# Nanobody replacements against an archaeal Lrp/AsnC regulator

Our target is an Lrp/AsnC family transcriptional regulator from Archaea.

Target sequence: MVDKKSAEIDRSDIEEAMKSYYQDEPVKALIGLKVDTKYTDEIAKAVSLYENIVDVYLVTGDMDLLLKGYFENFKVLKDFLVKEVPKITGVKETKTMQVVTTFKEDGKVIDI

Starting nanobody, numbered sequentially along the chain: QVQLQESGGGLVQAGESLRLSCAASGGTEYIQTMGWFRQAPGKEREFVASIDRSGSTLYAMDFVKGRFTISRDNSKNTLYLQMNSLKPEDTAVYYCAAGLGARASGEEEKYRYWGQGTQVTVSS

A model of the two together, with the target as the first chain:
Amino acid sequence: MVDKKSAEIDRSDIEEAMKSYYQDEPVKALIGLKVDTKYTDEIAKAVSLYENIVDVYLVTGDMDLLLKGYFENFKVLKDFLVKEVPKITGVKETKTMQVVTTFKEDGKVIDI
Amino acid sequence: QVQLQESGGGLVQAGESLRLSCAASGGTEYIQTMGWFRQAPGKEREFVASIDRSGSTLYAMDFVKGRFTISRDNSKNTLYLQMNSLKPEDTAVYYCAAGLGARASGEEEKYRYWGQGTQVTVSS
């Protein structure tokens, strides 16, 4: 049922509600770091201290370290990338891949 | 979304044991840390124990660790609390909680998902 108050809800209120919902949604991300090789071990130790980071790998290819992390929302991920990672000496680049769907993990098929 | 459902509560006599279970379903890959909290009548909810995915644990106060044991089965997405030598002061609603952080924590703010709770009543 729509009353006069409900009919007057402007589109910015709806857009803000949608934005708040997505801003509050948990984020799973894979984060590649390109690093100065003389600092690789130090960087791996530093990122491992963050509760958001659950796995850290030294990898081959375009990136040097690959991190897997869980963040309470996109803002927390952004703060990690913009505020925390730059404090770590030797990180040259970051590439962030938000996980949309996990099909299989830890040897276990995940229902979709 | 992630859903948590506790079971195993009930009425027991002082000195007896009880095992609580919490089954997680839905987006369970987001669950890294799980824990138990409890709320006695008229009191604030308090931390009992927490366990991360690797099995590392955190317990509230040493005396709880001596009587209570937290464990989890990651393959079944299930959390347990073994409660031994129960006392009337253990009477409370026990809540299962789950969060995204990699480390066990006693802070309620670290837990995004919560169960409905299961009543544990210990009579003398």

All the structures and effects here are predicted by computation, and none has been checked by experiment.

## E29D

We begin in the nanobody's CDR1 with E29D, and the modelled interface improves. E29 makes a backbone hydrogen bond to target Y70. D29 keeps it, adds a salt bridge to target K28, and hydrogen-bonds to and packs against target T102. The shorter side chain seems to place its charge better, despite the target's acidic E105 nearby. Elsewhere, binder R103 gains a salt bridge to target E51, while binder L100 loses its packing against Y70. This variant becomes the baseline.

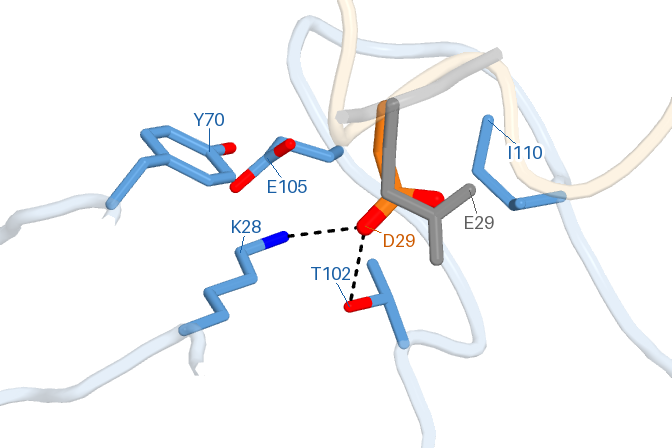
E29D, with the old side chain in gray, the new one in orange, and target residues including K28, Y70, T102 and E105 in blue. Only one of the repeated predictions is pictured each time, with dashes for its possible hydrogen bonds; the text counts only contacts that most of the models share.

## R103F

Now take R103F, in CDR3. The calculation strongly disfavors it. The arginine hydrogen-bonds to the backbone of target L49 and lies against target E51, forming a salt bridge. Phenylalanine can make neither polar interaction, which may explain the loss, but the variant has no reliable pose for us to inspect. We keep R103.

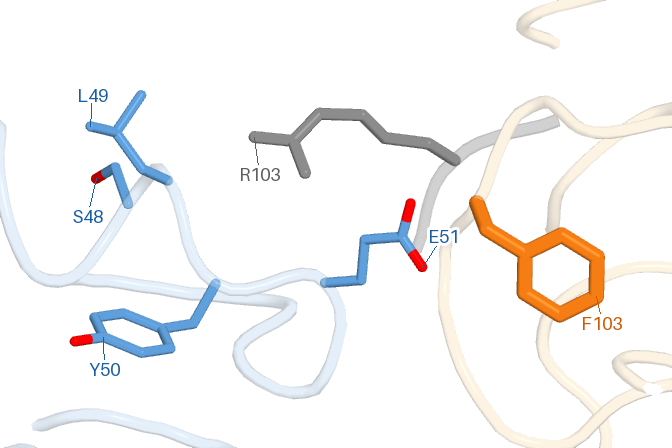
R103F beside target S48, L49, Y50 and E51.

## D29Y

Back in CDR1, D29Y makes the modelled interaction much weaker. Where the tyrosine would sit is uncertain. It does remove the charge that pairs with target K28, and a bulky ring probably fits poorly where aspartate reaches target T102. D29 stays.

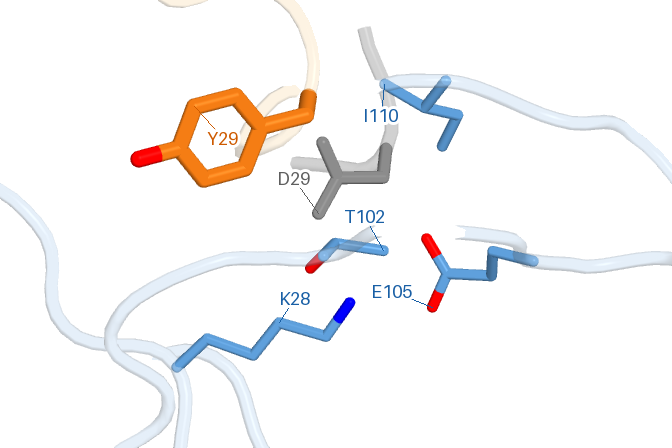
D29Y with target K28, T102, E105 and I110.

## K110Y

With K110Y, in CDR3, the modelled interface deteriorates sharply. The lysine forms a salt bridge with target E51, and a neutral tyrosine cannot stand in for that. The new complex is not predicted with confidence, so the importance of the charge remains an inference. The baseline is unchanged.

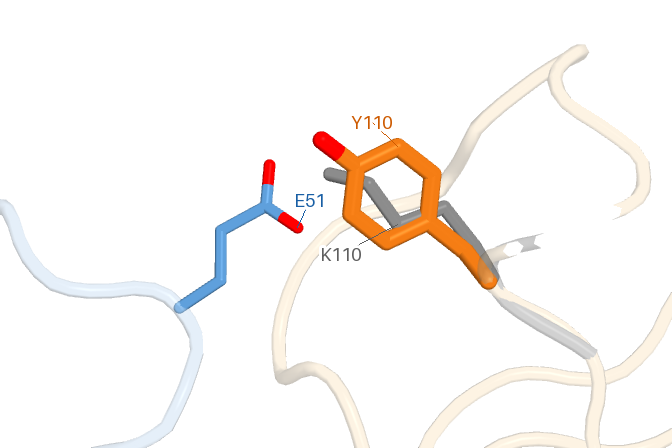
K110Y overlaid on the baseline pose, next to target E51.

## Q32R+D52N

Next comes Q32R+D52N, spanning CDR1 and CDR2, and it is heavily disfavored by the calculation. In the baseline, Q32 rests against target V54 and Y70 and hydrogen-bonds to Y70, while D52 has no consistent target contact. Arginine may be too long and too charged for that partly hydrophobic patch. Without a dependable pose, and with both replacements made together, we cannot assign the blame. Neither is kept.

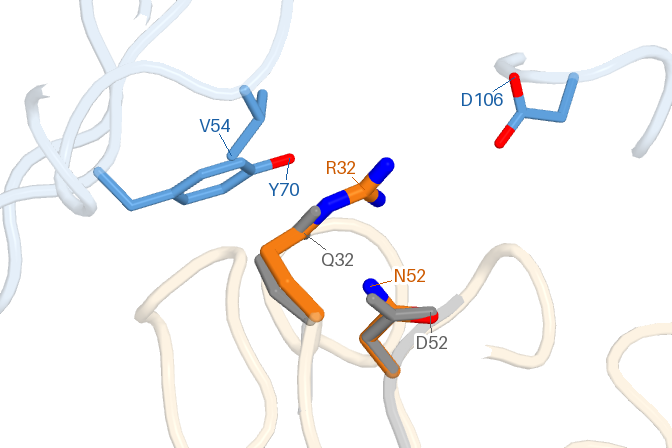
Q32R+D52N superimposed on the baseline pose, with target V54, Y70 and D106.

## D29L+Q32R

The modelled interaction gets far weaker with D29L+Q32R, both in CDR1. Leucine is close to aspartate in size, but cannot form its salt bridge to target K28 or its hydrogen bond to target T102. Arginine again replaces the glutamine beside target V54 and Y70. Either could be costly, and the predicted structure is too uncertain to tell us more. We stay with the baseline.

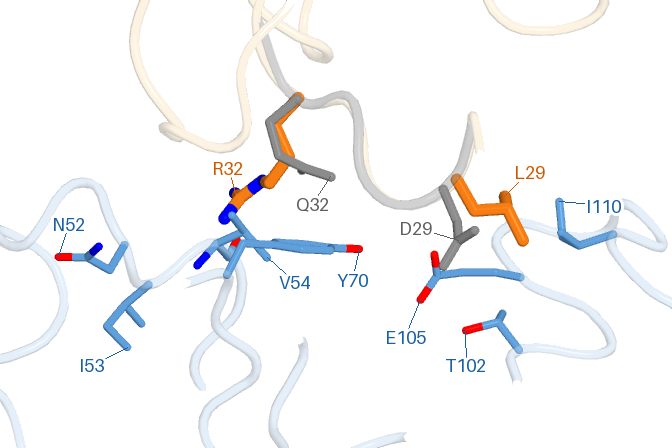
D29L+Q32R placed on the baseline pose, with target residues including V54, Y70, T102 and E105.

## Y30Q

Let's turn to Y30Q, also in CDR1, which the calculation disfavors by a wide margin. The tyrosine lies against target P26, K28 and Y70. Think of that surface as a proline ring, a lysine's hydrocarbon stem and an aromatic ring. A flexible, polar glutamine probably covers it poorly, although no clear pose emerges. The replacement is dropped.

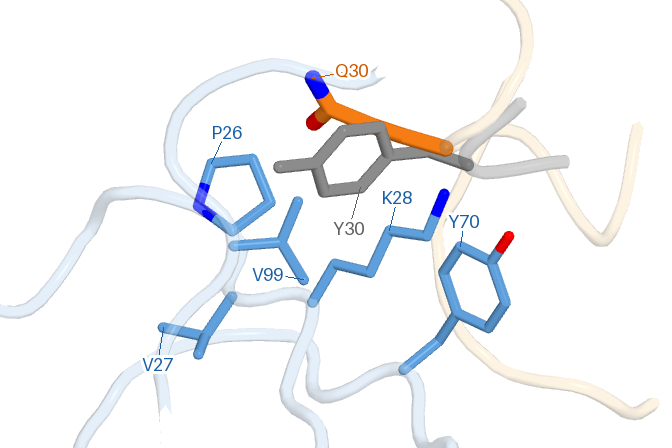
Y30Q among target P26, V27, K28, Y70 and V99.

## Y30W

At the same position, Y30W is favored by the calculation. Tryptophan preserves the packing against target P26, K28 and Y70 and also reaches V27, so its broader ring system appears to cover this patch more fully. In CDR3, binder L100 regains its contact with Y70, and binder R103 loses its salt bridge to target E51. Our baseline now carries E29D+Y30W.

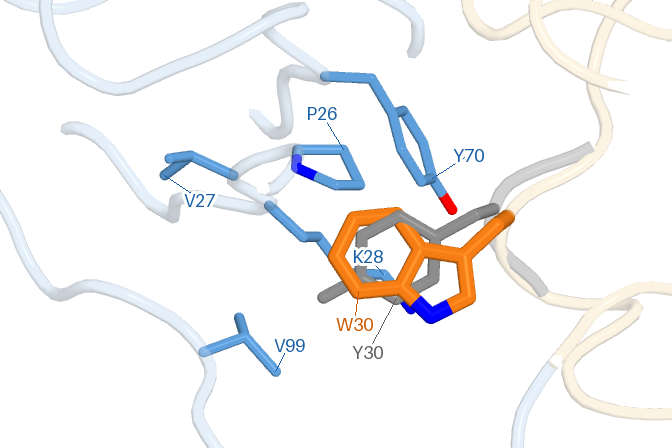
Y30W among target P26, V27, K28, Y70 and V99.

## Q32V+R103F

Combine replacements in CDR1 and CDR3 as Q32V+R103F, and the modelled interface deteriorates greatly. Valine still packs against target V54 and Y70, but gives up glutamine's hydrogen bond to Y70. Binder R103 by now only grazes target L49 and E51. Phenylalanine settles against E51, while the neighboring binder A102 stops packing there. Either loss could matter, and neither replacement goes forward.

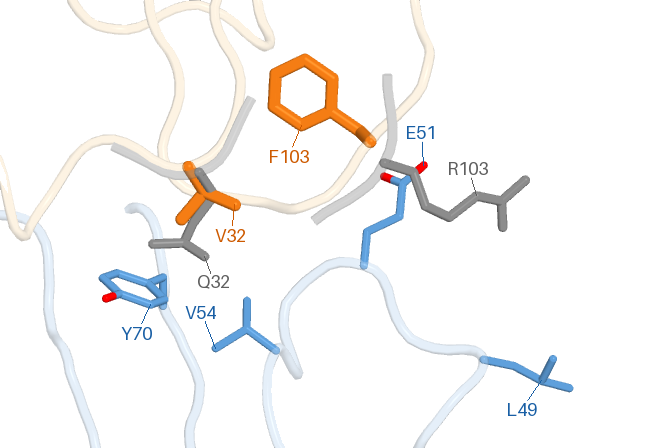
Q32V+R103F with target L49, E51, V54 and Y70.

## R103F with W30 in place

Here is R103F alone on the current baseline, and the modelled interaction gets much weaker. The ring replaces arginine's glancing contacts with packing against target E51, but binder A102 loses its own packing on E51, and binder L100 comes away from target Y70. The new contact may come at the expense of the rest of the loop. Notice that this replacement does harm even without Q32V. The baseline stands.

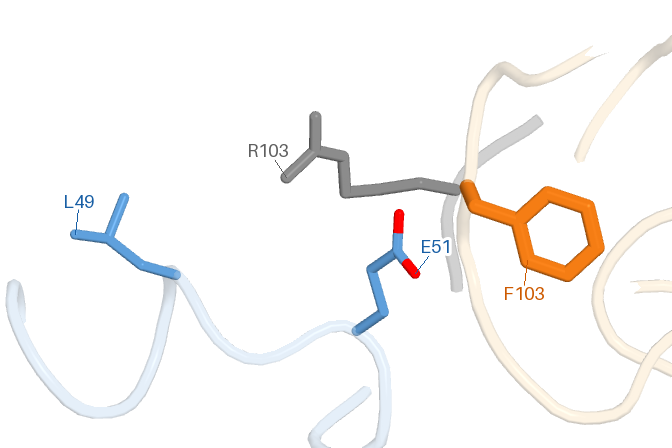
R103F beside target L49 and E51.

## L100Q+R103Y

Within CDR3, L100Q+R103Y is strongly disfavored by the calculation. The leucine sits against target Y70 and E72, and glutamine would make that contact more polar. Tyrosine brings a ring to where arginine lightly brushes target L49 and E51. We have no trustworthy pose and cannot separate the effects, so we move on with the same baseline.

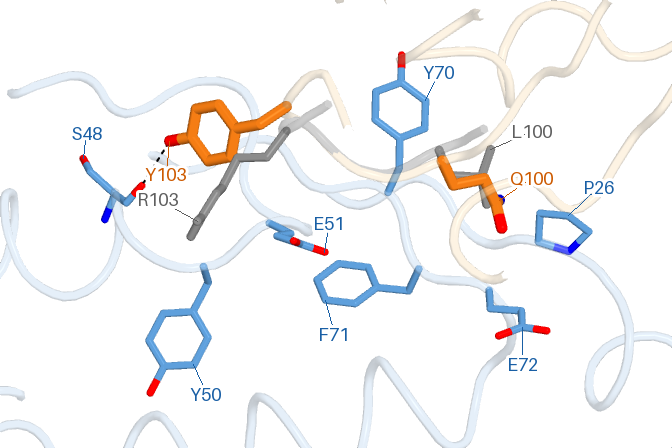
L100Q+R103Y with target residues including Y50, E51, Y70 and E72.

## R53N+G101V

For R53N+G101V, in CDR2 and CDR3, we see a large deterioration of the modelled interface. Binder R53 has a salt bridge to target D106, whereas asparagine finds no lasting contact. Valine packs against target E51, which the glycine hardly reaches, but binder A102 loses its packing there. The missing salt bridge is a plausible cause, though so is the change in CDR3. Both replacements are left behind.

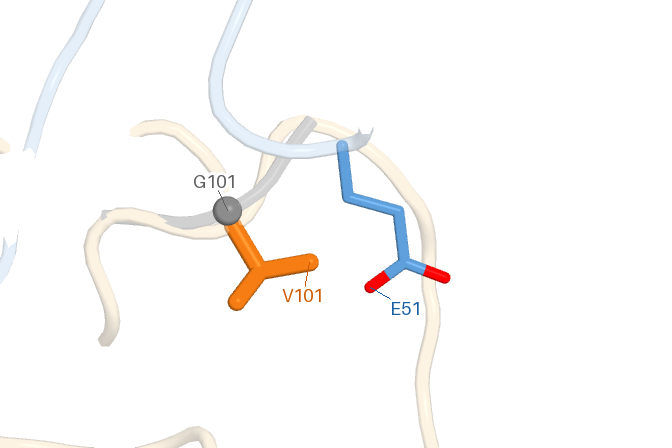
The G101V replacement beside target E51.

## W30M

Returning to CDR1, W30M leaves the modelled interaction far weaker. Methionine still touches target P26, K28 and Y70, but no longer V27, and binder L100 shifts from Y70 to P26. The methionine's partners are the same ones tyrosine had, so contacts alone say little about the size of the drop. A flexible chain may simply be a poor substitute for a broad, rigid ring. W30 remains.

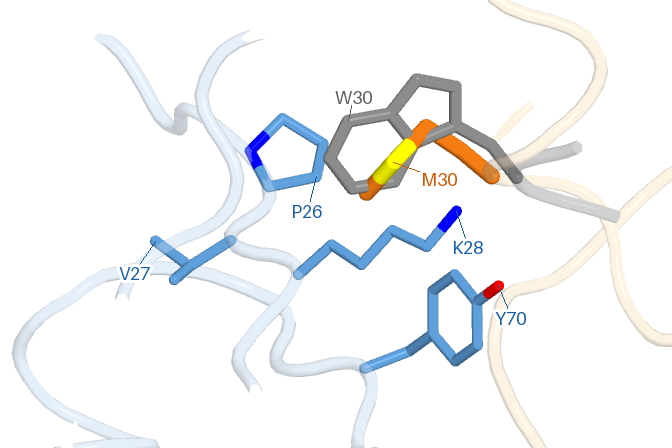
W30M with target P26, V27, K28 and Y70.

## Q32W+R53H

Now consider Q32W+R53H, in CDR1 and CDR2. The calculation disfavors it heavily. Tryptophan puts much more bulk where glutamine packs against target V54 and hydrogen-bonds to target Y70. Histidine, shorter than arginine and mostly neutral, is unlikely to preserve the salt bridge to target D106. Both explanations are tentative because the pose is unresolved, and we keep neither replacement.

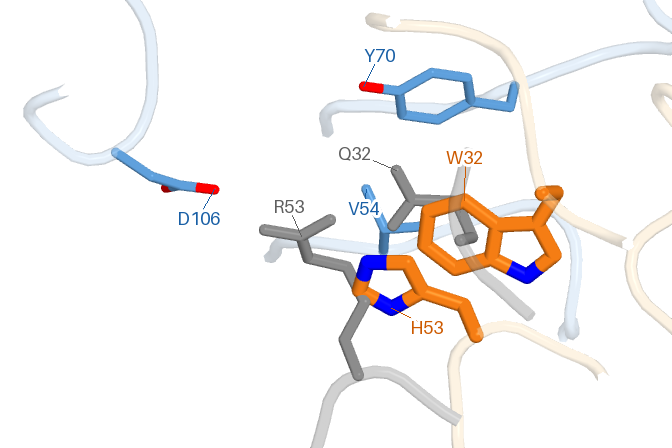
Q32W+R53H with target V54, Y70 and D106.

## W30I

With W30I, the modelled interface deteriorates severely. Isoleucine is hydrophobic, but it is smaller than tryptophan and branches close to the backbone. It probably cannot span target P26, V27, K28 and Y70 in the same way, though the variant cannot be placed reliably. The baseline keeps its tryptophan.

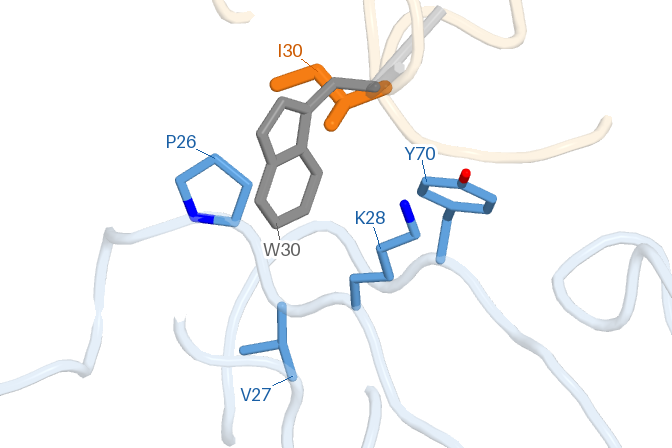
W30I with target P26, V27, K28 and Y70.

## G101V+A102F

The adjacent CDR3 replacements G101V+A102F make the modelled interaction much weaker. In the baseline, G101 just skims target E51, while A102 packs against it and shares a backbone-to-backbone hydrogen bond with it. Such a bond requires the main chains to approach closely, and enlarging both residues may prevent that. There is no convincing pose to confirm the idea. The pair is set aside.

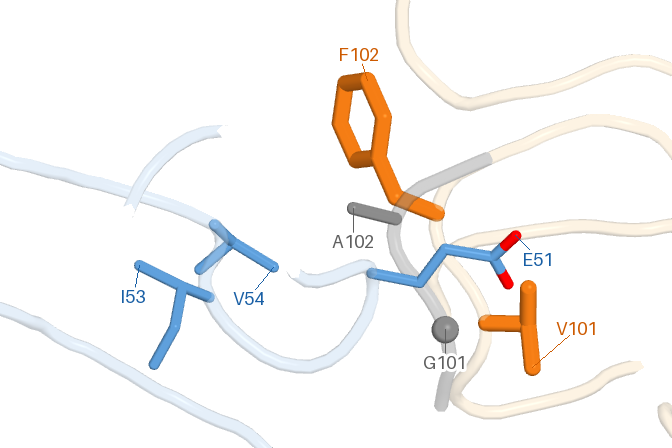
G101V+A102F near target E51, I53 and V54.

## W30V

Next is W30V, which is strongly disfavored by the calculation. Valine offers even less surface than isoleucine to target P26, V27, K28 and Y70, and again the placement is uncertain. Taken together, the glutamine, methionine, isoleucine and valine variants suggest that this site prefers a large aromatic face. We retain W30.

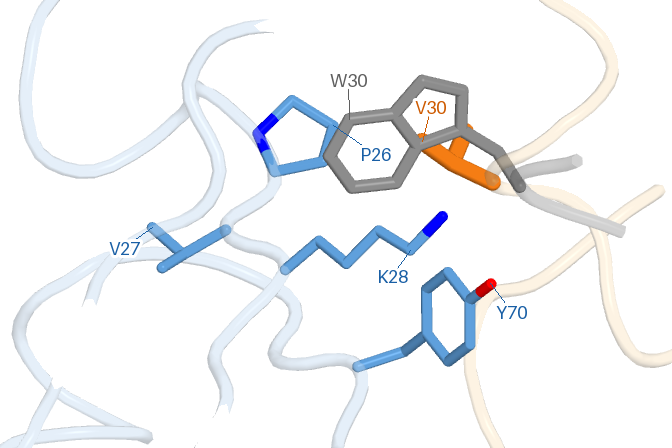
W30V with target P26, V27, K28 and Y70.

## G101H+R103F

In CDR3 we now have G101H+R103F, and the modelled interaction gets stronger. Histidine packs against target E51, which glycine scarcely touches. Phenylalanine lies along target L49, Y50 and E51, where arginine makes only marginal contact, and binder A102 and L100 keep their packing.

Remember that R103F alone does much worse on this same baseline. Adding G101H reverses that result, perhaps by shaping the loop so that the ring can reach L49 and Y50. We have no variant with G101H alone, so we cannot say whether it would help by itself. Both replacements enter the baseline.

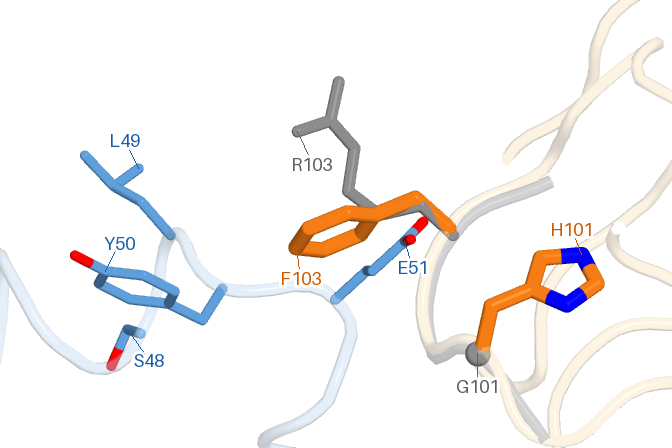
G101H+R103F beside target S48, L49, Y50 and E51.

## L100D

In the same loop, L100D brings a steep deterioration of the modelled interface. Leucine packs against target Y70 and E72. Aspartate would take away that nonpolar surface and put a negative charge near the acidic E72. That is a reasonable explanation, although the variant yields no firm pose. L100 stays.

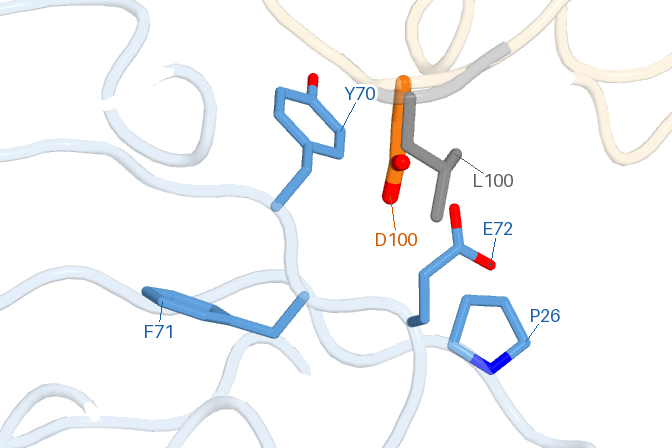
L100D overlaid on the baseline pose, with target P26, Y70, F71 and E72.

## E29D+Y30W+G101H+R103F

The best design overall carries E29D+Y30W+G101H+R103F. The calculation favors it greatly over the starting nanobody and predicts its interface with confidence.

Final sequence: QVQLQESGGGLVQAGESLRLSCAASGGTDWIQTMGWFRQAPGKEREFVASIDRSGSTLYAMDFVKGRFTISRDNSKNTLYLQMNSLKPEDTAVYYCAAGLHAFASGEEEKYRYWGQGTQVTVSS

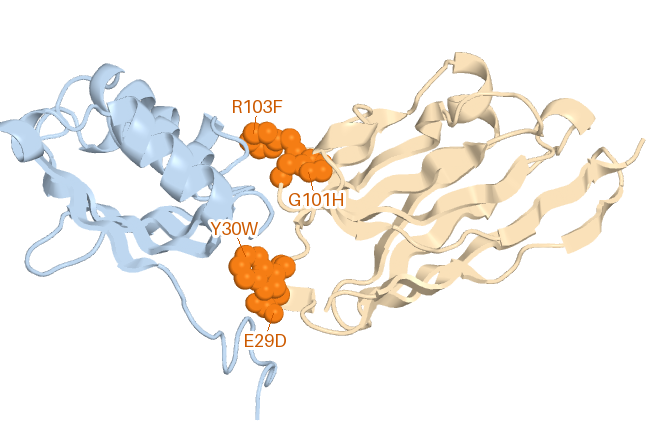
The whole final complex, with the target in pale blue, the nanobody in pale orange, and the side chains of E29D+Y30W+G101H+R103F as orange spheres.

So what does this target want from a binder? In CDR1, the predictions favor a short acidic side chain at 29, facing target K28 and T102, and a broad aromatic one at 30, covering target P26, V27, K28 and Y70. Glutamine remains at 32, against target V54 and Y70, although its alternatives appear only in pairs.

In CDR3, they favor a nonpolar leucine at 100, against target Y70 and E72, and a cluster around target E51. That cluster includes the small A102 with its backbone hydrogen bond, the positive K110, and H101 together with F103, whose ring extends to target L49 and Y50.

Around these, binder R53 pairs with target D106, and binder R112 pairs with target E72 while contacting D24 and P26. Framework residues N74 and S75 make backbone hydrogen bonds to target K108. No variant isolates these positions, so their value is inferred from the modelled contacts.

The predictions argue against giving up the charge at 29 or 110, putting a nonaromatic residue at 30, placing an acid at 100, or enlarging 101 and 102 together. They also disfavor phenylalanine at 103 while 101 is still glycine, so judge each replacement in that loop together with its neighbors.